The starting design is an antibody Fv that sits against helices and neighboring loops of the human adapter protein SH3BGRL.

Target: VIRVYIASSSGSTAIKKKQQDVLGFLEANKIGFEEKDIAANEENRKWMRENVPENSRPATGYPLPPQIFNESQYRGDYDAFFEARENNAVYAFLGLTAPPGSKEAEVQAKQQA

Starting design: VH: EVQLVESGAEVKKPGSSVKVSCKASGGTFSNYAISWVRQAPGQGPEWMGGIIPILGIAKYAPKFQGRVTITADDFAGTVYMELSSLRSEDTAMYYCAKDSSGWYDFDYWGKGTTVTVSS VL: QSVLTQPPSVSAAPGQKVTISCSGSSSNIGNDYVSWYQQLPGTAPKLLIYENNKRPSGIPDRFSGSKSGTSATLGITGLQTGDEANYYCGTWDDSLSAYVVFGGGTKLTVL

Modelled complex:
């Protein structure tokens, strides 16, 4: 299952928009996911901090939400999601199979030919 | 390098409140955490609470829950700690400390400011 | 009473080695990273060890940290008179509302 770590209490407009962009995309495409709120649950915050790979953490400071996992497997942050969406590669980015008949499935089929 | 500067020493009466500020010399706290830690004379440090300003997350030690409020002004690069219902045992050195990793490793501490509660 | 227990004092001669223990529980040291702080007289604490055994830049390698089970240990070799200070361990505790705890401190005397 896709797990998206978010901070519901963030006062940052940029963080709020990025979180909504990710969650909104998943809902619109009927991709099952769980929200993991790091503001409401200290265990979620600790887990996210421990499981974002060291090379994906900022040089200083806390890794910022949204952070995207498939089960326990790290997939990326908002910038990685945004780039995957721009390249019609979101399902691959999430570690999922693109639905038959989707633009992403057509692109993947042509690339494999 | 970030420097943290606490507001000046305070002398307070029992029952009153004190509000101490901590300003970052770099102008912003960005995505790291700031904690308040106090130390009474002859005793070890005692964590009071902390805040991650960009995330809007504040957390308090159980001992201080209900008496302490930690807030931040992101543009001013300033964190505030307000302690209410002061008692003589609140007399201590109060430090702000930076946690750059999110693991509560306080890698930089201010010089501290004294709050004295005289009875 | 500190959640983390340290001996109140240790002493040794210059050039010798000491260890300072920090005893906790599964809700803190057993489950979270341990840090160590040095506090020279009249100064703020200074981070000495983080993530159990890592040193910040500028901390000499004669300072070391380790962790086993619910206990952590600070090791100091080649003692110098300038090492005379109070030493504190710190970690996160999950047993209540999840909060940071420090040990009561260990005064190191170099004789």
């Amino acid at each position: 299952v896709i797990r998206v770590y978010i901070a519901s209490s963030s006062g940052s407009t940029a963080i709020k928009k990025k979180q909504q962009d990710v969650l909104g995309f998943l809902e619109a495409n009927k991709i099952g996911f769980e929200e993991k709120d790091i503001a409401a649950n200290e265990e979620n915050r600790k887990w996210m901090r421990e499981n974002v790979p060291e090379n994906s953490r900022p040089a200083t400071g806390y890794p910022l939400p949204p952070q995207i996992f498939n089960e326990s497997q790290y997939r990326g942050d908002y910038d990685a999601f945004f780039e995957a969406r721009e390249n019609n590669a979101v399902y691959a980015f999430l570690g999922l199979t693109a639905p038959p008949g989707s633009k992403e499935a057509e692109v993947q089929a042509k690339q494999q030919a | 390098e970030v420097q943290l500067v606490e507001s000046g020493a305070e002398v307070k009466k029992p029952g009153s409140s004190v509000k101490v500020s901590c300003k970052a010399s770099g102008g912003t706290f960005s995505n790291y955490a700031i904690s308040w830690v106090r130390q009474a004379p002859g005793q070890g440090p005692e964590w009071m609470g902390g805040i991650i300003p960009i995330l809007g997350i504040a957390k308090y030690a159980p001992k201080f829950q209900g008496r302490v409020t930690i807030t931040a002004d992101d543009f001013a690069g300033t964190v505030y700690m307000e302690l209410s219902s002061l008692r003589s045992e609140d007399t201590a050195m109060y430090y702000c400390a930076k946690d750059s990793s999110g693991w509560y490793d306080f890698d930089y501490w201010g010089k501290g400011t004294t709050v004295t509660v005289s009875s | 009473q500190s959640v983390l227990t340290q001996p109140p004092s240790v002493s040794a001669a210059p050039g010798q080695k000491v260890t300072i223990s920090c005893s906790g529980s599964s809700s803190n040291i057993g489950n979270d990273y341990v840090s160590w702080y040095q506090q020279l007289p009249g100064t703020a604490p200074k981070l000495l060890i983080y993530e159990n055994n890592k040193r910040p830049s500028g901390i000499p390698d004669r300072f070391s940290g380790s962790k086993s089970g619910t206990s952590a240990t600070l090791g100091i070799t080649g003692l110098q008179t300038g090492d005379e200070a109070n030493y504190y361990c710190g970690t996160w505790d999950d047993s209540l509302s999840a909060y940071v705890v420090f040990g009561g401190g260990t005064k190191l005397t170099v004789l």

Binder residues are marked VH or VL and numbered sequentially along each chain; unmarked residues are the target's. CDR-H2 lies against S9 and S10, CDR-H1 meets Y62, and CDR-H3 and the VL loops face the charged helix spanning E42 to E50. All structures and changes in binding described here are computed, and none has been checked by experiment.

Problem: VH I54 packs against I15 and L64 and hydrogen-bonds to S10 through its backbone, while VL W92 grazes E42 and R45. What do VH I54N and VL W92N do together?

Solution: The mutant is a poorer predicted binder, so the start remains the baseline. It has no reliable model, but small polar side chains may sacrifice hydrophobic packing at either site.

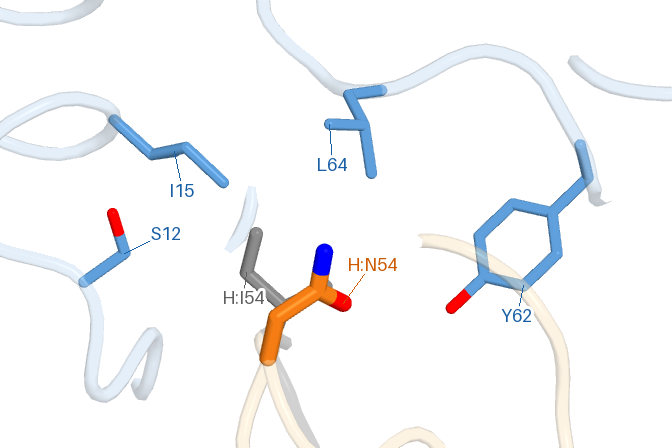
VH I54N, old side chain gray and new orange, with target S12, I15, Y62 and L64 in blue. Each close-up shows one of several predicted models, with close polar atoms joined by dashes; the text goes by what most predictions agree on, which may be fewer bonds.

Problem: The backbone of VL N31, in CDR-L1, hydrogen-bonds to K46. How does VL N31Q fare?

Solution: Predicted binding is about the same, and the baseline stays. The pose is uncertain, though a backbone bond may be indifferent to a longer amide.

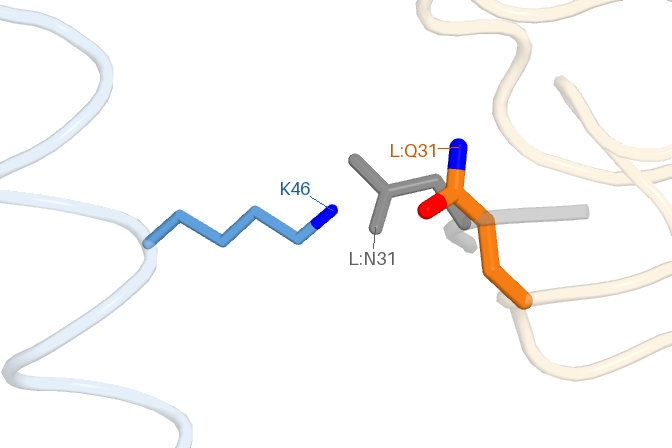
VL N31Q with target K46.

Problem: In CDR-L3, VL D94 forms a salt bridge with K46, and VL V100 has no stable target contact. What follows from VL D94S with VL V100Y?

Solution: The pair gives a better predicted binder and becomes the baseline. Neither new residue holds the target steadily, but VL W92 now packs against E42. The loop may settle more favorably despite losing its bridge, though neither substitution can be credited alone.

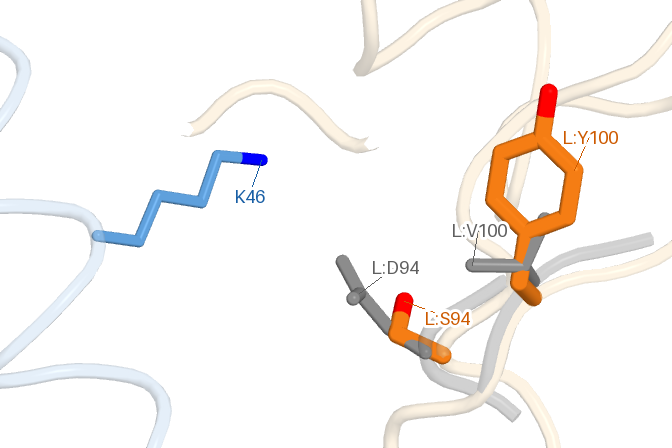
VL D94S and VL V100Y with target K46.

Problem: VL E51, in CDR-L2, only brushes R49. Does shortening it through VL E51D matter?

Solution: This is neither a better nor a poorer predicted binder, and it is not kept. The aspartate forms a salt bridge with R49, but VH L55 loses its backbone bond to S10, so gains and losses may cancel.

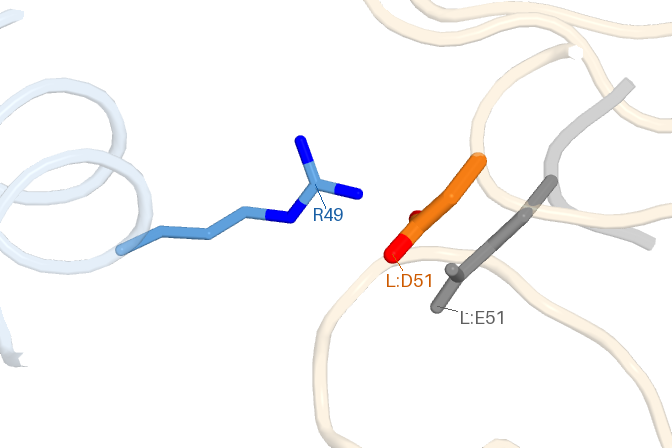
VL E51D with target R49.

Problem: VL S94 makes no lasting target contact. What if VL S94R accompanies VL E51D, beside R49?

Solution: The mutant is probably a poorer predicted binder, and the baseline holds. VL D51 again bridges to R49, while VL R94 pairs with E43 and lies against K46. Since VL E51D alone is neutral, arginine beside a positive lysine may be the cost in this combination.

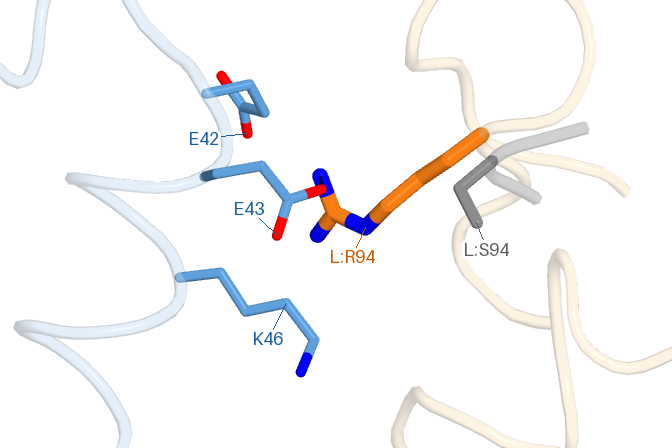
VL S94R with target E42, E43 and K46.

Problem: VH I52, in CDR-H2, rests against R45 and Y62, whereas VH T28 and VH A58 lack steady target contacts. How do VH T28P, VH I52M and VH A58T fare together?

Solution: A better predicted binder results, and all three enter the baseline. VH M52 keeps the same partners, while VH N31 and VH L55 gain packing against Y62, and VH Y104 against R45. Flexible methionine may fit more comfortably, or proline may stiffen CDR-H1, but their effects cannot be separated.

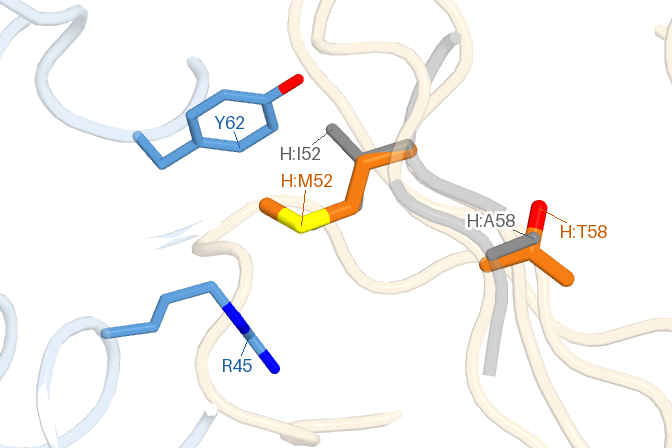
VH I52M and VH A58T with target R45 and Y62.

Problem: VL N31 meets K46 through its backbone. What does a negative charge, from VL N31D, do?

Solution: Predicted binding hardly moves, leaving the baseline in place. Aspartate keeps the backbone bond and adds a salt bridge to K46, which may only repay the cost of shedding water.

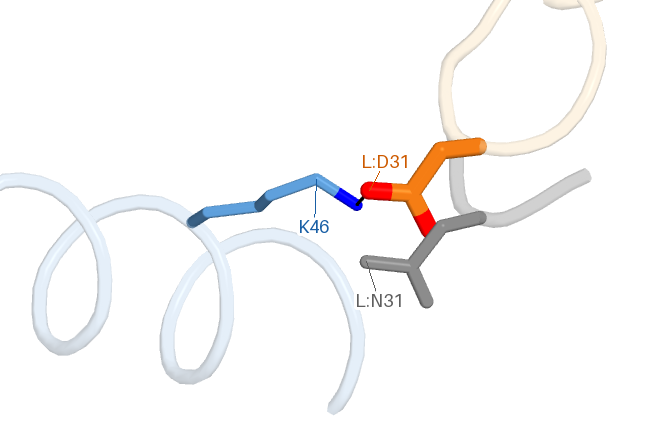
VL N31D with target K46.

Problem: VH M52 touches R45 and Y62, while VH T58 and VL Y100 have no steady target partner. What happens on reverting them with VH M52I, VH T58A and VL Y100V?

Solution: The reversion is a poorer predicted binder and is dropped. Isoleucine touches the same residues, yet VH N31 loses packing against Y62, VH Y104 loses packing against R45, and VL D32 loses a bridge to R49. At least one of the replaced residues likely helps position its neighbors.

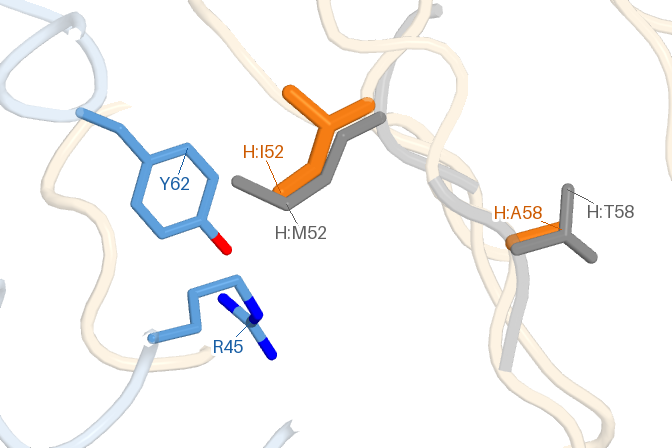
VH M52I and VH T58A with target R45 and Y62.

Problem: VH G50, in CDR-H2, has no regular contact with the target. What is the effect of VH G50I?

Solution: It makes a better predicted binder, which becomes the baseline. Isoleucine has no steady target contact either, but VH I54 gains packing against I15 and L64, and VH W103 against E42. The added bulk may brace the binding loops from within.

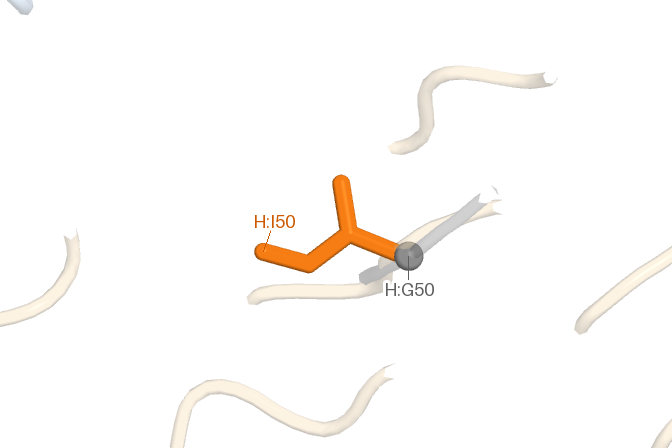
VH G50I, with no target residue near enough to draw.

Problem: VL N31 retains its backbone bond to K46, and VL S94 now grazes E43. How does VL N31D with VL S94R compare?

Solution: It is a comparable predicted binder and is not adopted. VL D31 keeps the backbone bond. VL R94 bridges to E43 but approaches K46, so repulsion may offset attraction.

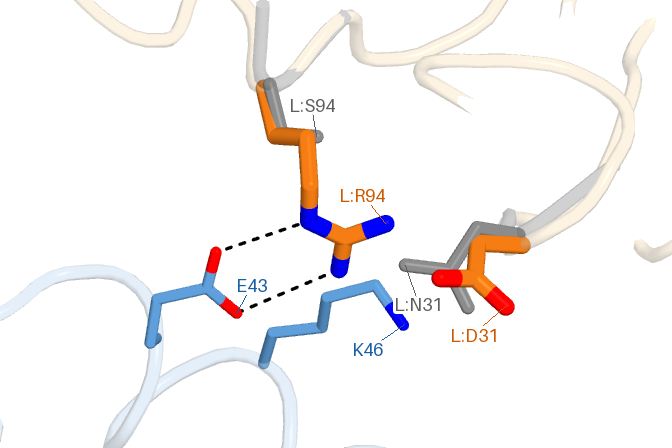
VL N31D and VL S94R with target E43 and K46.

Problem: Salt bridges join VH D105, in CDR-H3, to R49, and VL K54, in CDR-L2, to E54. What comes of VH D105E with VL K54R?

Solution: The result is a poorer predicted binder, so the baseline stands. Glutamate still pairs with R49, but arginine scarcely meets E54, and VH Y104 loses its hydrogen bond to R45. Both charges are conserved, which suggests that side-chain shape matters.

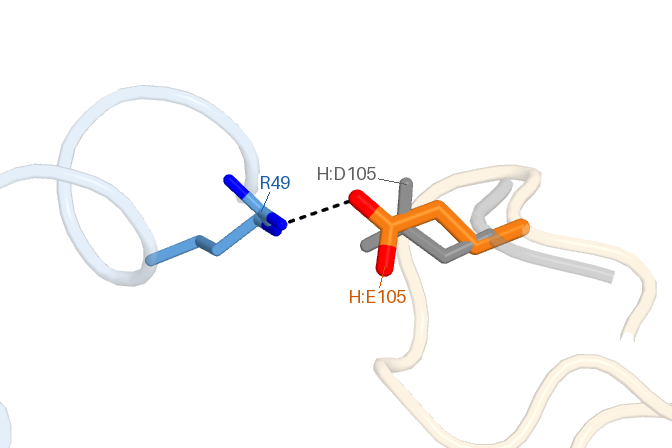
VH D105E with target R49.

Problem: VH D105 pairs with R49, VL N31 bonds to K46, and VL S94 skims E43. What about combining VH D105E, VL N31D and VL S94R?

Solution: Predicted binding stays level, and nothing is carried forward. VL D31 keeps its bond, VL R94 bridges to E43 near K46, and VH E105 loses R49. That bridge seems dispensable here, hinting that VL K54R contributes to the previous decline.

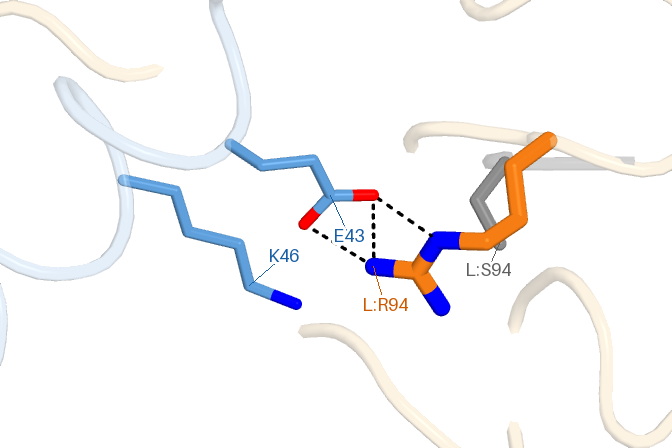
VL S94R with target E43 and K46.

Problem: VL E51 now bridges to both R49 and R57. How does VL E51D fare alongside VL N31D and VL S94R, at the positions facing K46 and E43?

Solution: The mutant is a similar predicted binder, and the baseline is unchanged. VL D51 holds R49 but not R57, VL D31 keeps its backbone bond, and VL R94 again pairs with E43 near K46. These exchanges may roughly balance.

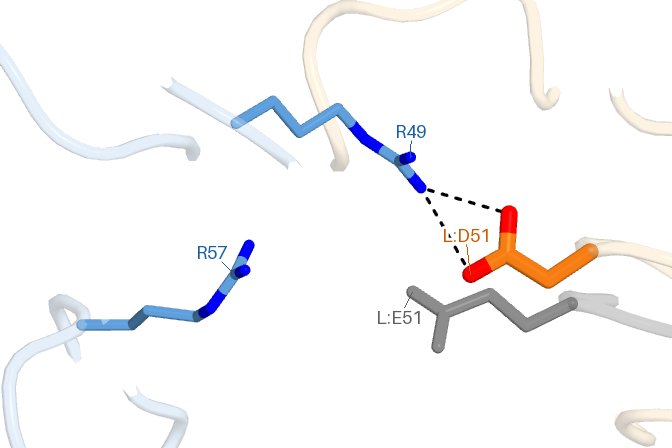
VL E51D with target R49 and R57.

Problem: The backbone of VH N31, in CDR-H1, hydrogen-bonds to Y62. What does the large ring of VH N31W bring?

Solution: Predicted binding is essentially unchanged, so asparagine stays. Tryptophan bonds to Y62 and spreads over P58, G61, Y62 and L64. Packing lost elsewhere, at E42 and K46, may offset this.

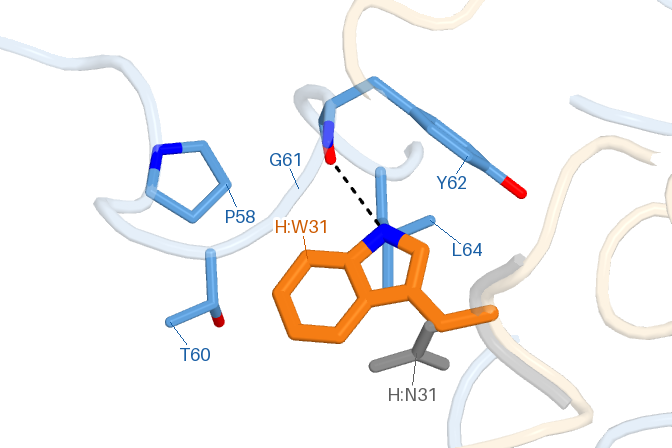
VH N31W with target P58, T60, G61, Y62 and L64.

The best design, a far better predicted binder than the start, carries VH T28P, VH G50I, VH I52M, VH A58T, VL D94S and VL V100Y. Its interface is modelled with moderate confidence.

Final design: VH: EVQLVESGAEVKKPGSSVKVSCKASGGPFSNYAISWVRQAPGQGPEWMGIIMPILGITKYAPKFQGRVTITADDFAGTVYMELSSLRSEDTAMYYCAKDSSGWYDFDYWGKGTTVTVSS VL: QSVLTQPPSVSAAPGQKVTISCSGSSSNIGNDYVSWYQQLPGTAPKLLIYENNKRPSGIPDRFSGSKSGTSATLGITGLQTGDEANYYCGTWDSSLSAYYVFGGGTKLTVL

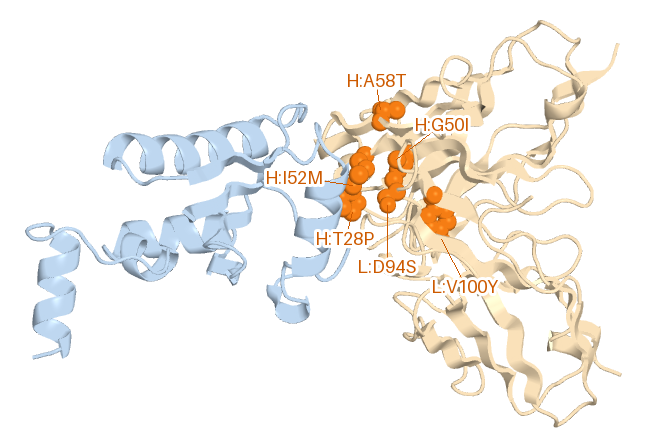
The final complex, target pale blue and binder pale orange, with substituted side chains as orange spheres.

The predictions favor a hydrophobic CDR-H2, with VH M52 against R45 and Y62, VH I54 against I15 and L64, VH L55 against A7, Y62 and P65, and backbone bonds to S9 and S10. Along the charged helix, aromatic VH W103, VH Y104 and VL W92 carry the interface. Around them, acidic VL D32 and VL E51 meet K46 and R49, and VL K54 meets E54. Support from behind also appears to count: isoleucine at VH 50 is favored on its own, while VH P28, VH M52, VH T58, VL S94 and VL Y100 are favored as parts of combinations.

The predictions disfavor making VH I54 and VL W92 both small and polar, or enlarging VH D105 and VL K54 together. Extra salt bridges from VL 31 or VL 94, and a larger ring at VH 31, bring no predicted gain.